Student: The target is an N-acetyltransferase domain-containing protein from Actinomycetes, with this sequence: MHRQGHRFRCVAAVVDMATHALGLHRIQAATLVHNAASQTVLKRSGFERIGVAPSYLQIAGEWQDHVLFQRILF

The starting binder is this nanobody: QVQLVESGGGSVQAGGSLRLSCAASGVIPGEIYMGWFRQAPGKQREFVAAILWRSGKTYYADSVKGRFTITRDNAKNTMYLQMDSLKPEDTAVYYCNADRYIGGIYIPLYWGQGTQVTVSS

The two are predicted to dock like this:
């Protein structure tokens, strides 16, 4: 019951907006280190893993490590 | 195009209060994770507080819990940071940001230019 297609399309829309409307050279994305589905969406969306950020965001009352990804847009 | 504009910074004596505002111009699509970060001279930028726009769930750094309160006003597209019981160590440039949130993925897209907060002893 994996709804990855919706998230993939949403990420693609963000990439398009960042490139076309915002004119950004680079964007970054983060997801939990144990969230394999989100990491797969980012990899399929052309993002490259660049490292782990310890205690990056507080989720459910606890600071959580995130995997950081980037995409170079132009 | 969305822009974030901070205001409300200034100088205050220890024990005083300030209220920061972060107004978003334009329509921000989707779920937004909005937050405040701060950076003192010679230090790394650090997380202060954040709010998930739709749910209203809030998050705070341990160093500010009980003293700072983040809120939102949907009608004005504005986030606020009420800072009470200010200490000299709260002195920093405060930045607001907005991340596009897509089911477990956080994409930082928008940052303000920052507003200075100075707390004198």

Where do they meet?

Tutor: With each chain numbered sequentially, the target offers hydrophobic helix residues, including V11, V14, L22 and L42, beside a strand running from R26 to T31. The binder's CDR3 lies across both, while its framework F47 meets target W63. All structures and outcomes here come from computation, not measurement.

Student: The starting design is our incumbent, the best so far. What does the first trial, I102V in CDR3, do?

Tutor: The modelled interaction gets weaker. Binder I102 rests against target R7, C10 and V11, whereas the variant cannot be placed reliably. Valine is a carbon shorter and may cover that helix less well.

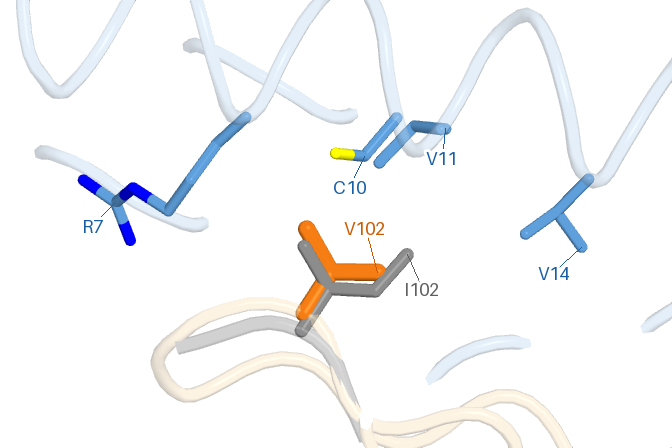
I102V near target R7, C10, V11 and V14, with the old side chain gray, the new one orange and target residues blue. Dashes in these pictures mark polar contacts in a single prediction; only those that persist from model to model count as bonds in the text.

Student: And the same replacement further along the loop, I105V?

Tutor: It weakens the modelled interaction. Binder I105 touches target S38, V41 and L42. The valine variant has no dependable pose, so lost hydrophobic reach is only a plausible explanation.

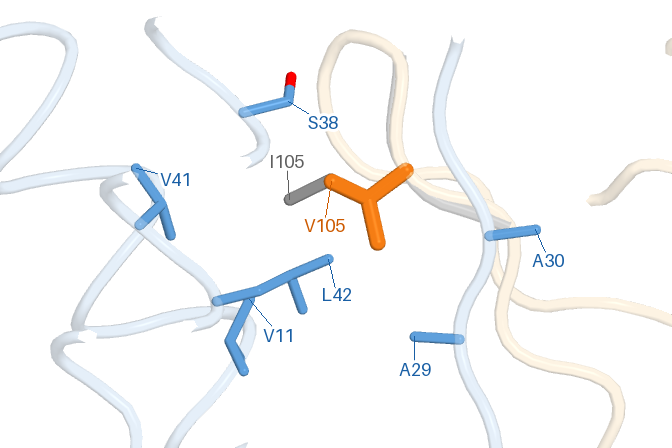
I105V beside target S38, V41 and L42.

Student: What about K57T in CDR2?

Tutor: The modelled interaction is essentially unchanged, and the incumbent stays. Neither lysine nor threonine makes lasting contact with the target, which probably explains why removing the charge matters little.

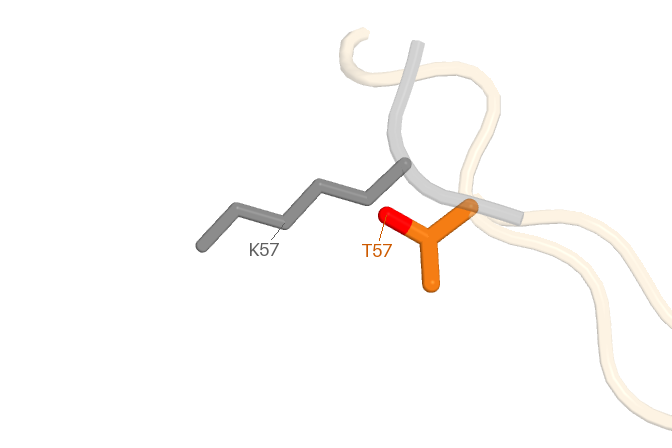
K57T, with no target residue near enough to draw.

Student: Back in CDR3, how does G104F fare?

Tutor: That trial gives a weaker modelled interaction. The backbone of binder G104 hydrogen-bonds to target T31, and with phenylalanine the binder's placement becomes uncertain. A bulky ring may be hard to accommodate in this loop arrangement.

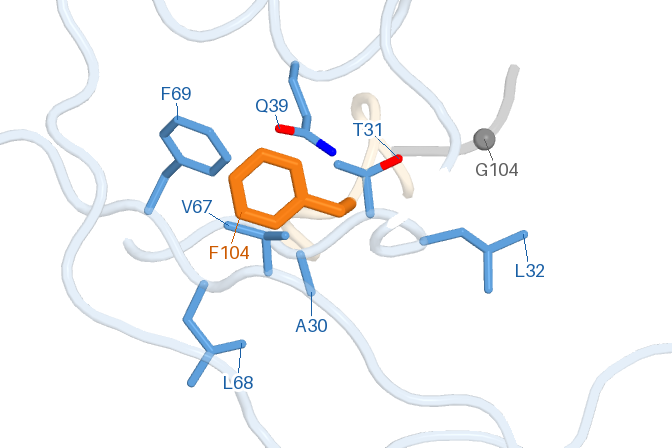
G104F laid onto the incumbent's pose, near target A30, T31, L32 and F69.

Student: What happens with L109V?

Tutor: The modelled interaction weakens. Binder L109 lies against target V14, but no clear pose emerges for valine. Being shorter and branched nearer the backbone, it may fit that spot poorly.

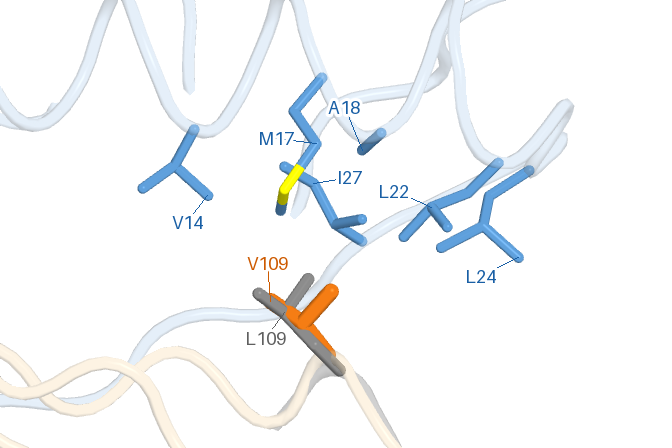
L109V near target V14, A18, L24 and I27.

Student: And Y59L in CDR2?

Tutor: The modelled interaction holds about level. Binder Y59 only grazes target Q58, and leucine sits more fully against it. That contact brings no evident benefit, so tyrosine stays.

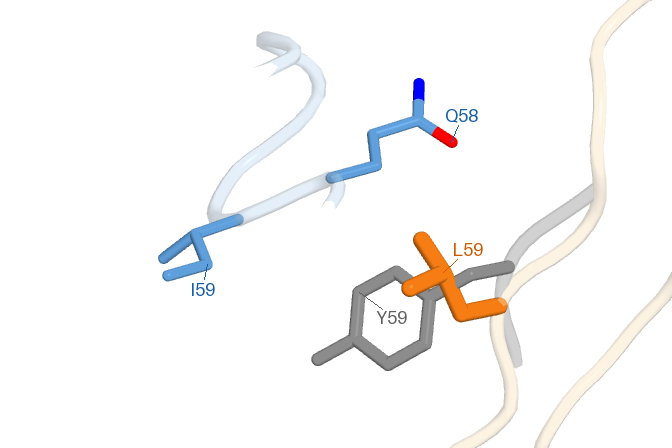
Y59L beside target Q58 and I59.

Student: What does L109K do?

Tutor: It makes the modelled interaction weaker. Leucine's contact with target V14 gives way to an unresolved pose. Putting a charge among hydrophobic side chains is probably costly.

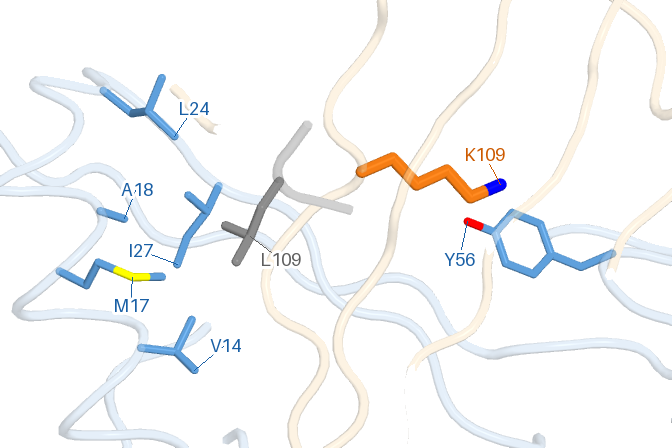
L109K overlaid on the incumbent's pose, near target V14, M17, L24 and I27.

Student: How about Y59R and I105L together?

Tutor: The modelled interaction comes out weaker, leaving the starting design as incumbent. There, binder Y59 brushes target Q58 and binder I105 meets target S38, V41 and L42. The variant cannot be positioned with confidence. Leucine's different branching might matter, but this trial cannot separate it from the new arginine.

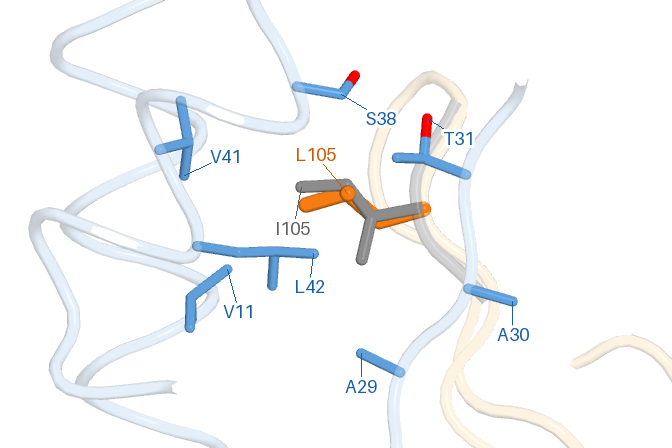
I105L near target S38, V41 and L42.

Student: What comes of pairing I105M with P108T?

Tutor: The modelled interaction gets stronger, and both replacements enter the incumbent. Binder M105 keeps isoleucine's contacts with target S38, V41 and L42 and also reaches R7 and V11. Binder P108 only skims target Q28 and Y56, whereas T108 forms a backbone-to-backbone hydrogen bond with Q28. Threonine has the backbone NH that proline lacks, which may help the loop pair with the strand.

Elsewhere, binder F37, F47 and A61 gain contacts with target Y56, L57 and W63, respectively. Binder R100 and L109 leave target V14, and binder I107 leaves target A29. Neither replacement can take sole credit.

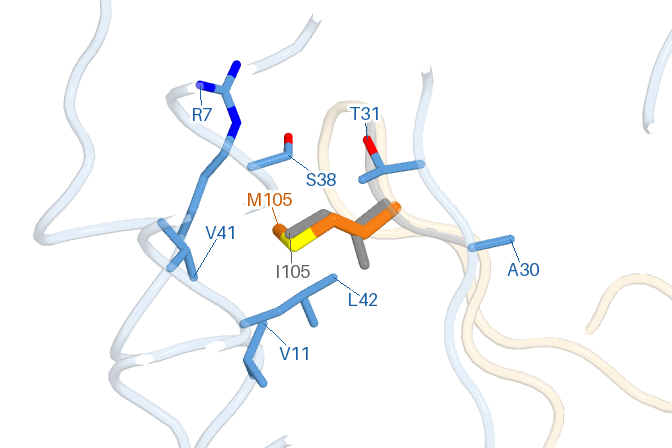
I105M among target R7, V11, S38, V41 and L42.

Student: What does I102V do in this new background?

Tutor: This time the modelled interaction stays about the same. Binder I102 now touches target C10, V11 and V14, while valine touches R7 and V11. Isoleucine is retained, but the revised interface seems more tolerant of the shorter side chain than the starting one.

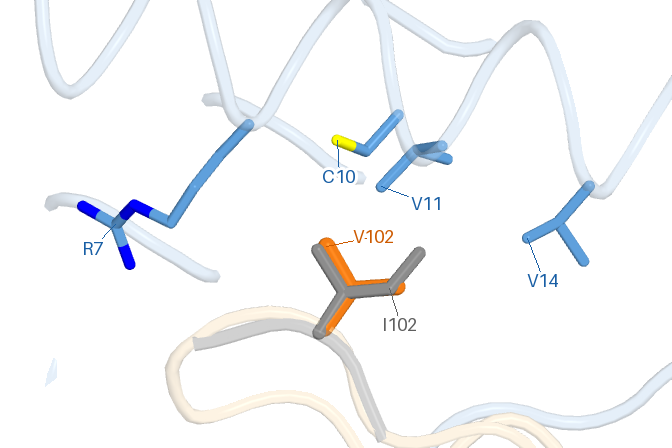
I102V beside target R7, C10, V11 and V14.

Student: And M34L in CDR1, combined with the reversal M105I?

Tutor: There is little change in the modelled interaction, so neither is carried forward. Binder position 34 has no consistent target contact with either residue. Isoleucine at 105 keeps target S38, V41 and L42 but gives up R7 and V11. This hints that P108T matters more than methionine's extra reach in the earlier gain, though M34L clouds the comparison.

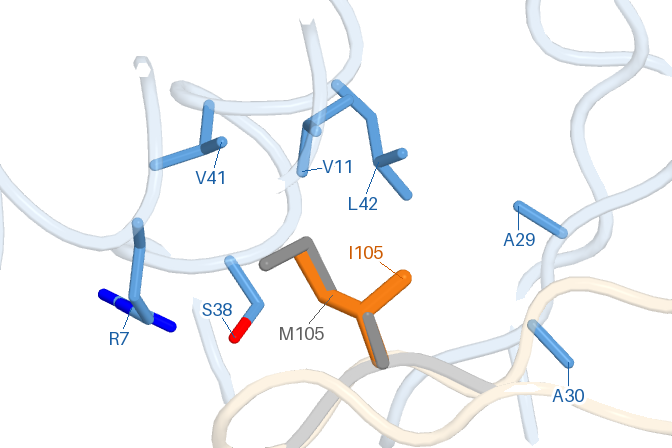
M105I near target R7, V11, S38, V41 and L42.

Student: What about Y106P, in the middle of CDR3?

Tutor: It strengthens the modelled interaction and joins the incumbent. Proline keeps tyrosine's backbone hydrogen bond with target A30 and its contact with target L57, and also nestles against A30. Proline can still accept a hydrogen bond through its carbonyl, and its ring may hold the loop in a suitable shape. Nearby, binder M105 trades target R7 and V11 for T31, and binder G104 loses its hydrogen bond to T31.

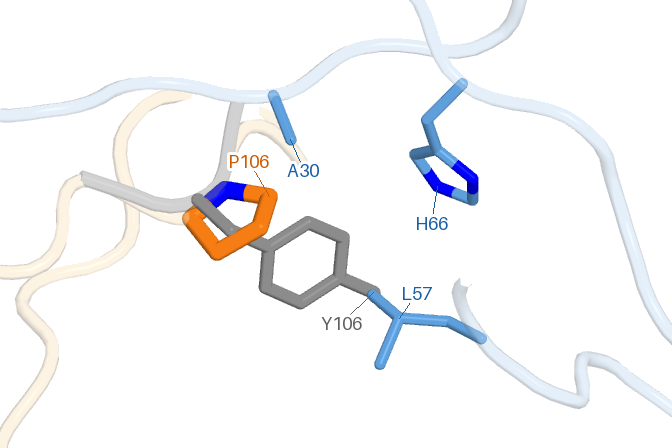
Y106P beside target A30, L57 and H66.

Student: And P106Q at that same position?

Tutor: The modelled interaction gets weaker, so proline stays. Glutamine preserves the backbone bond with target A30 but loses the packing against A30 and L57. Binder F47 also leaves target W63, and binder M105 shifts from target T31 to R7. Binder G103 and G104 gain backbone hydrogen bonds to target S38 and T31, respectively, but these apparently cannot make up for proline's fit or rigidity.

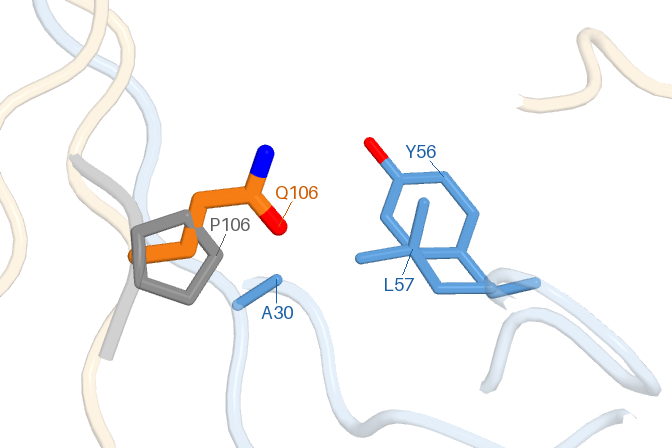
P106Q near target A30, Y56 and L57.

Student: How does L109F turn out?

Tutor: The modelled interaction becomes much weaker. In the incumbent, binder L109 touches target L24, while the variant has no trustworthy placement. The ring may be too bulky. With valine and lysine also unfavorable, the position seems to need leucine's shape as well as its hydrophobicity.

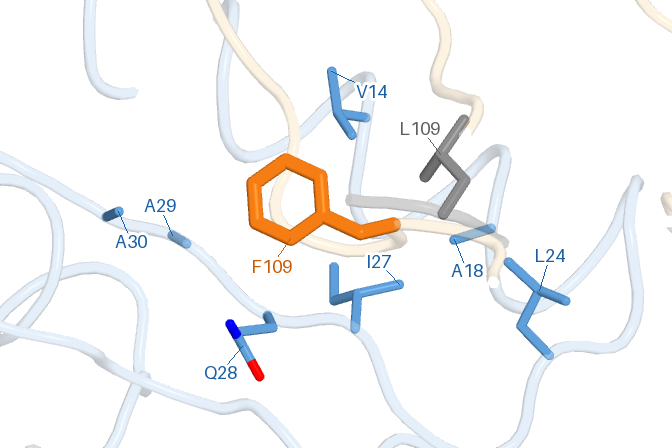
L109F laid onto the incumbent's pose, near target V14, A18, L24 and I27.

Student: What is the effect of I107D?

Tutor: It greatly weakens the modelled interaction. Binder I107 sits against target V14 and I27, between helix and strand, and aspartate leaves the pose undetermined. Burying a carboxylate there would probably strip away its water without offering a polar partner.

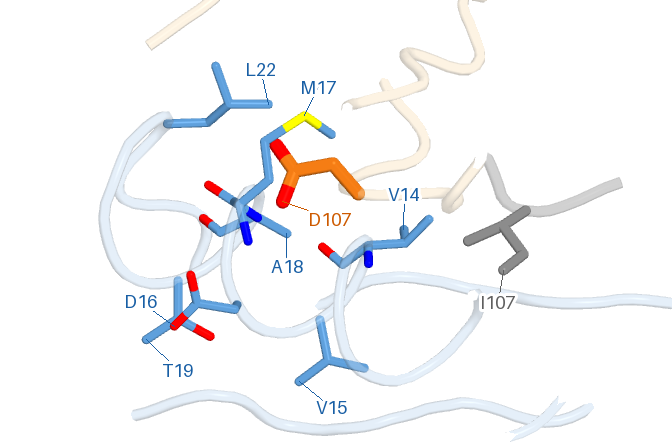
I107D overlaid on the incumbent's pose, near target V14, M17, A18 and L22.

Student: What about R54S in CDR2 together with Y110L in CDR3?

Tutor: The modelled interaction grows stronger, and the incumbent takes both. Neither arginine nor serine at binder position 54 steadily touches the target. Binder Y110 contacts target L22 and L24, while leucine keeps only L24, and binder I107 gains target V11. A smaller side chain at 110 might let the loop settle better, but the contacts do not establish which replacement helps.

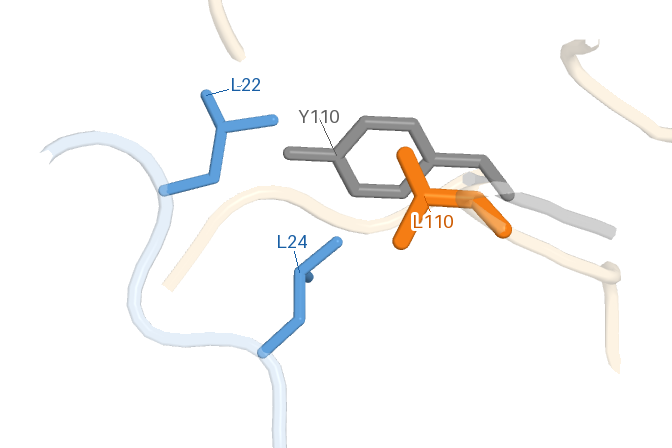
Y110L beside target L22 and L24.

Student: And G104K?

Tutor: The result is a stronger modelled interaction and a new incumbent. Binder G104 has no stable target contact by this stage, whereas lysine lies against target I59, presumably using the hydrocarbon part of its side chain. Unlike the earlier phenylalanine, it is flexible, and it enters a loop that has already lost the bond to target T31. Either difference could explain the contrast.

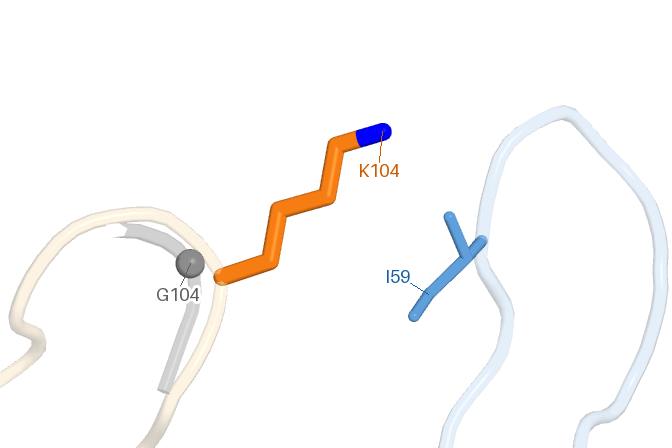
G104K next to target I59.

Student: What does I107L do?

Tutor: The modelled interaction gets far weaker, and isoleucine stays. Leucine keeps the contact with target V14 but exchanges I27 for A29. The two side chains are the same size and both hydrophobic, so branching is the likely issue: isoleucine may fit against target I27 better and favor an extended backbone.

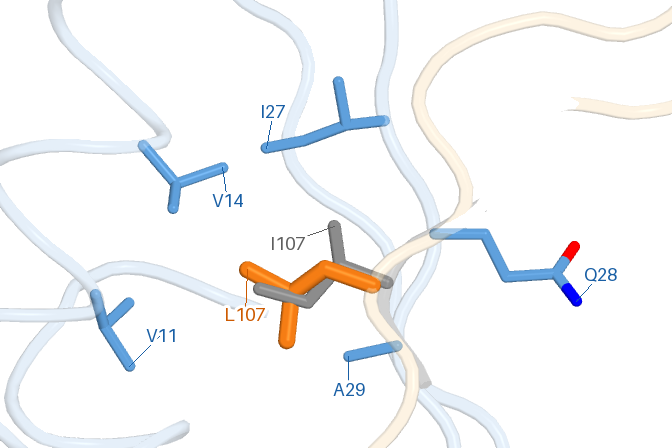
I107L among target V11, V14, I27 and A29.

Student: Which design is best overall?

Tutor: The incumbent carrying R54S, G104K, I105M, Y106P, P108T and Y110L. Its modelled interaction is far stronger than the starting design's, and its interface is predicted with confidence.

Its sequence is: QVQLVESGGGSVQAGGSLRLSCAASGVIPGEIYMGWFRQAPGKQREFVAAILWSSGKTYYADSVKGRFTITRDNAKNTMYLQMDSLKPEDTAVYYCNADRYIGKMPITLLWGQGTQVTVSS

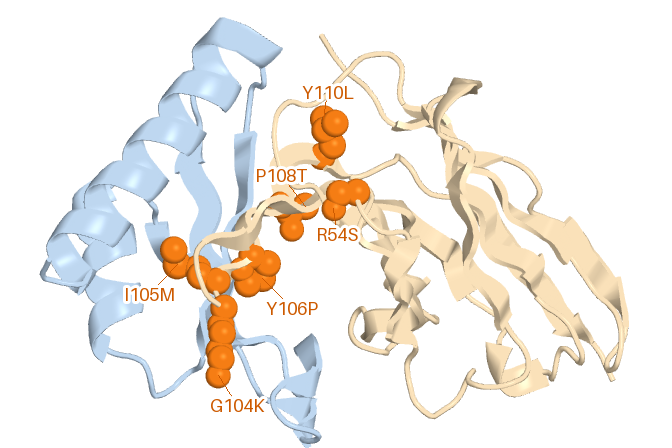
The final complex, with the target pale blue, the binder pale orange and side chains that differ from the start as orange spheres.

Student: So what does this target want from a binder?

Tutor: The predictions favor a CDR3 that pairs with the target's strand while covering the hydrophobic surface beside it. Binder P106 and T108 make the backbone bonds to target A30 and Q28, suggesting a compact, rigid residue at 106 and an available backbone NH at 108. Isoleucine is preferred at binder position 107, against target V14 and I27, and leucine at binder position 109, although that residue has no steady contact in the final model.

Around that core, binder I102 covers the helix at target V11, and binder M105 meets target T31 and L42, with isoleucine apparently a workable alternative at 105. Binder K104 reaches target I59, and binder L110 meets target L24. Beyond CDR3, binder F37, F47 and A61 cover target Y56, L57 and W63, while binder Q1 and P29 touch the region around target L22 and L24.

The predictions disfavor aspartate or altered branching at binder position 107, smaller, charged or aromatic residues at 109, and glutamine at 106. In the starting background, they also disfavor phenylalanine at 104 and shortening at 102 or 105. The single replacements at CDR2 positions 57 and 59 change little, so the predicted preference is chiefly for closely fitting, mostly hydrophobic side chains along CDR3.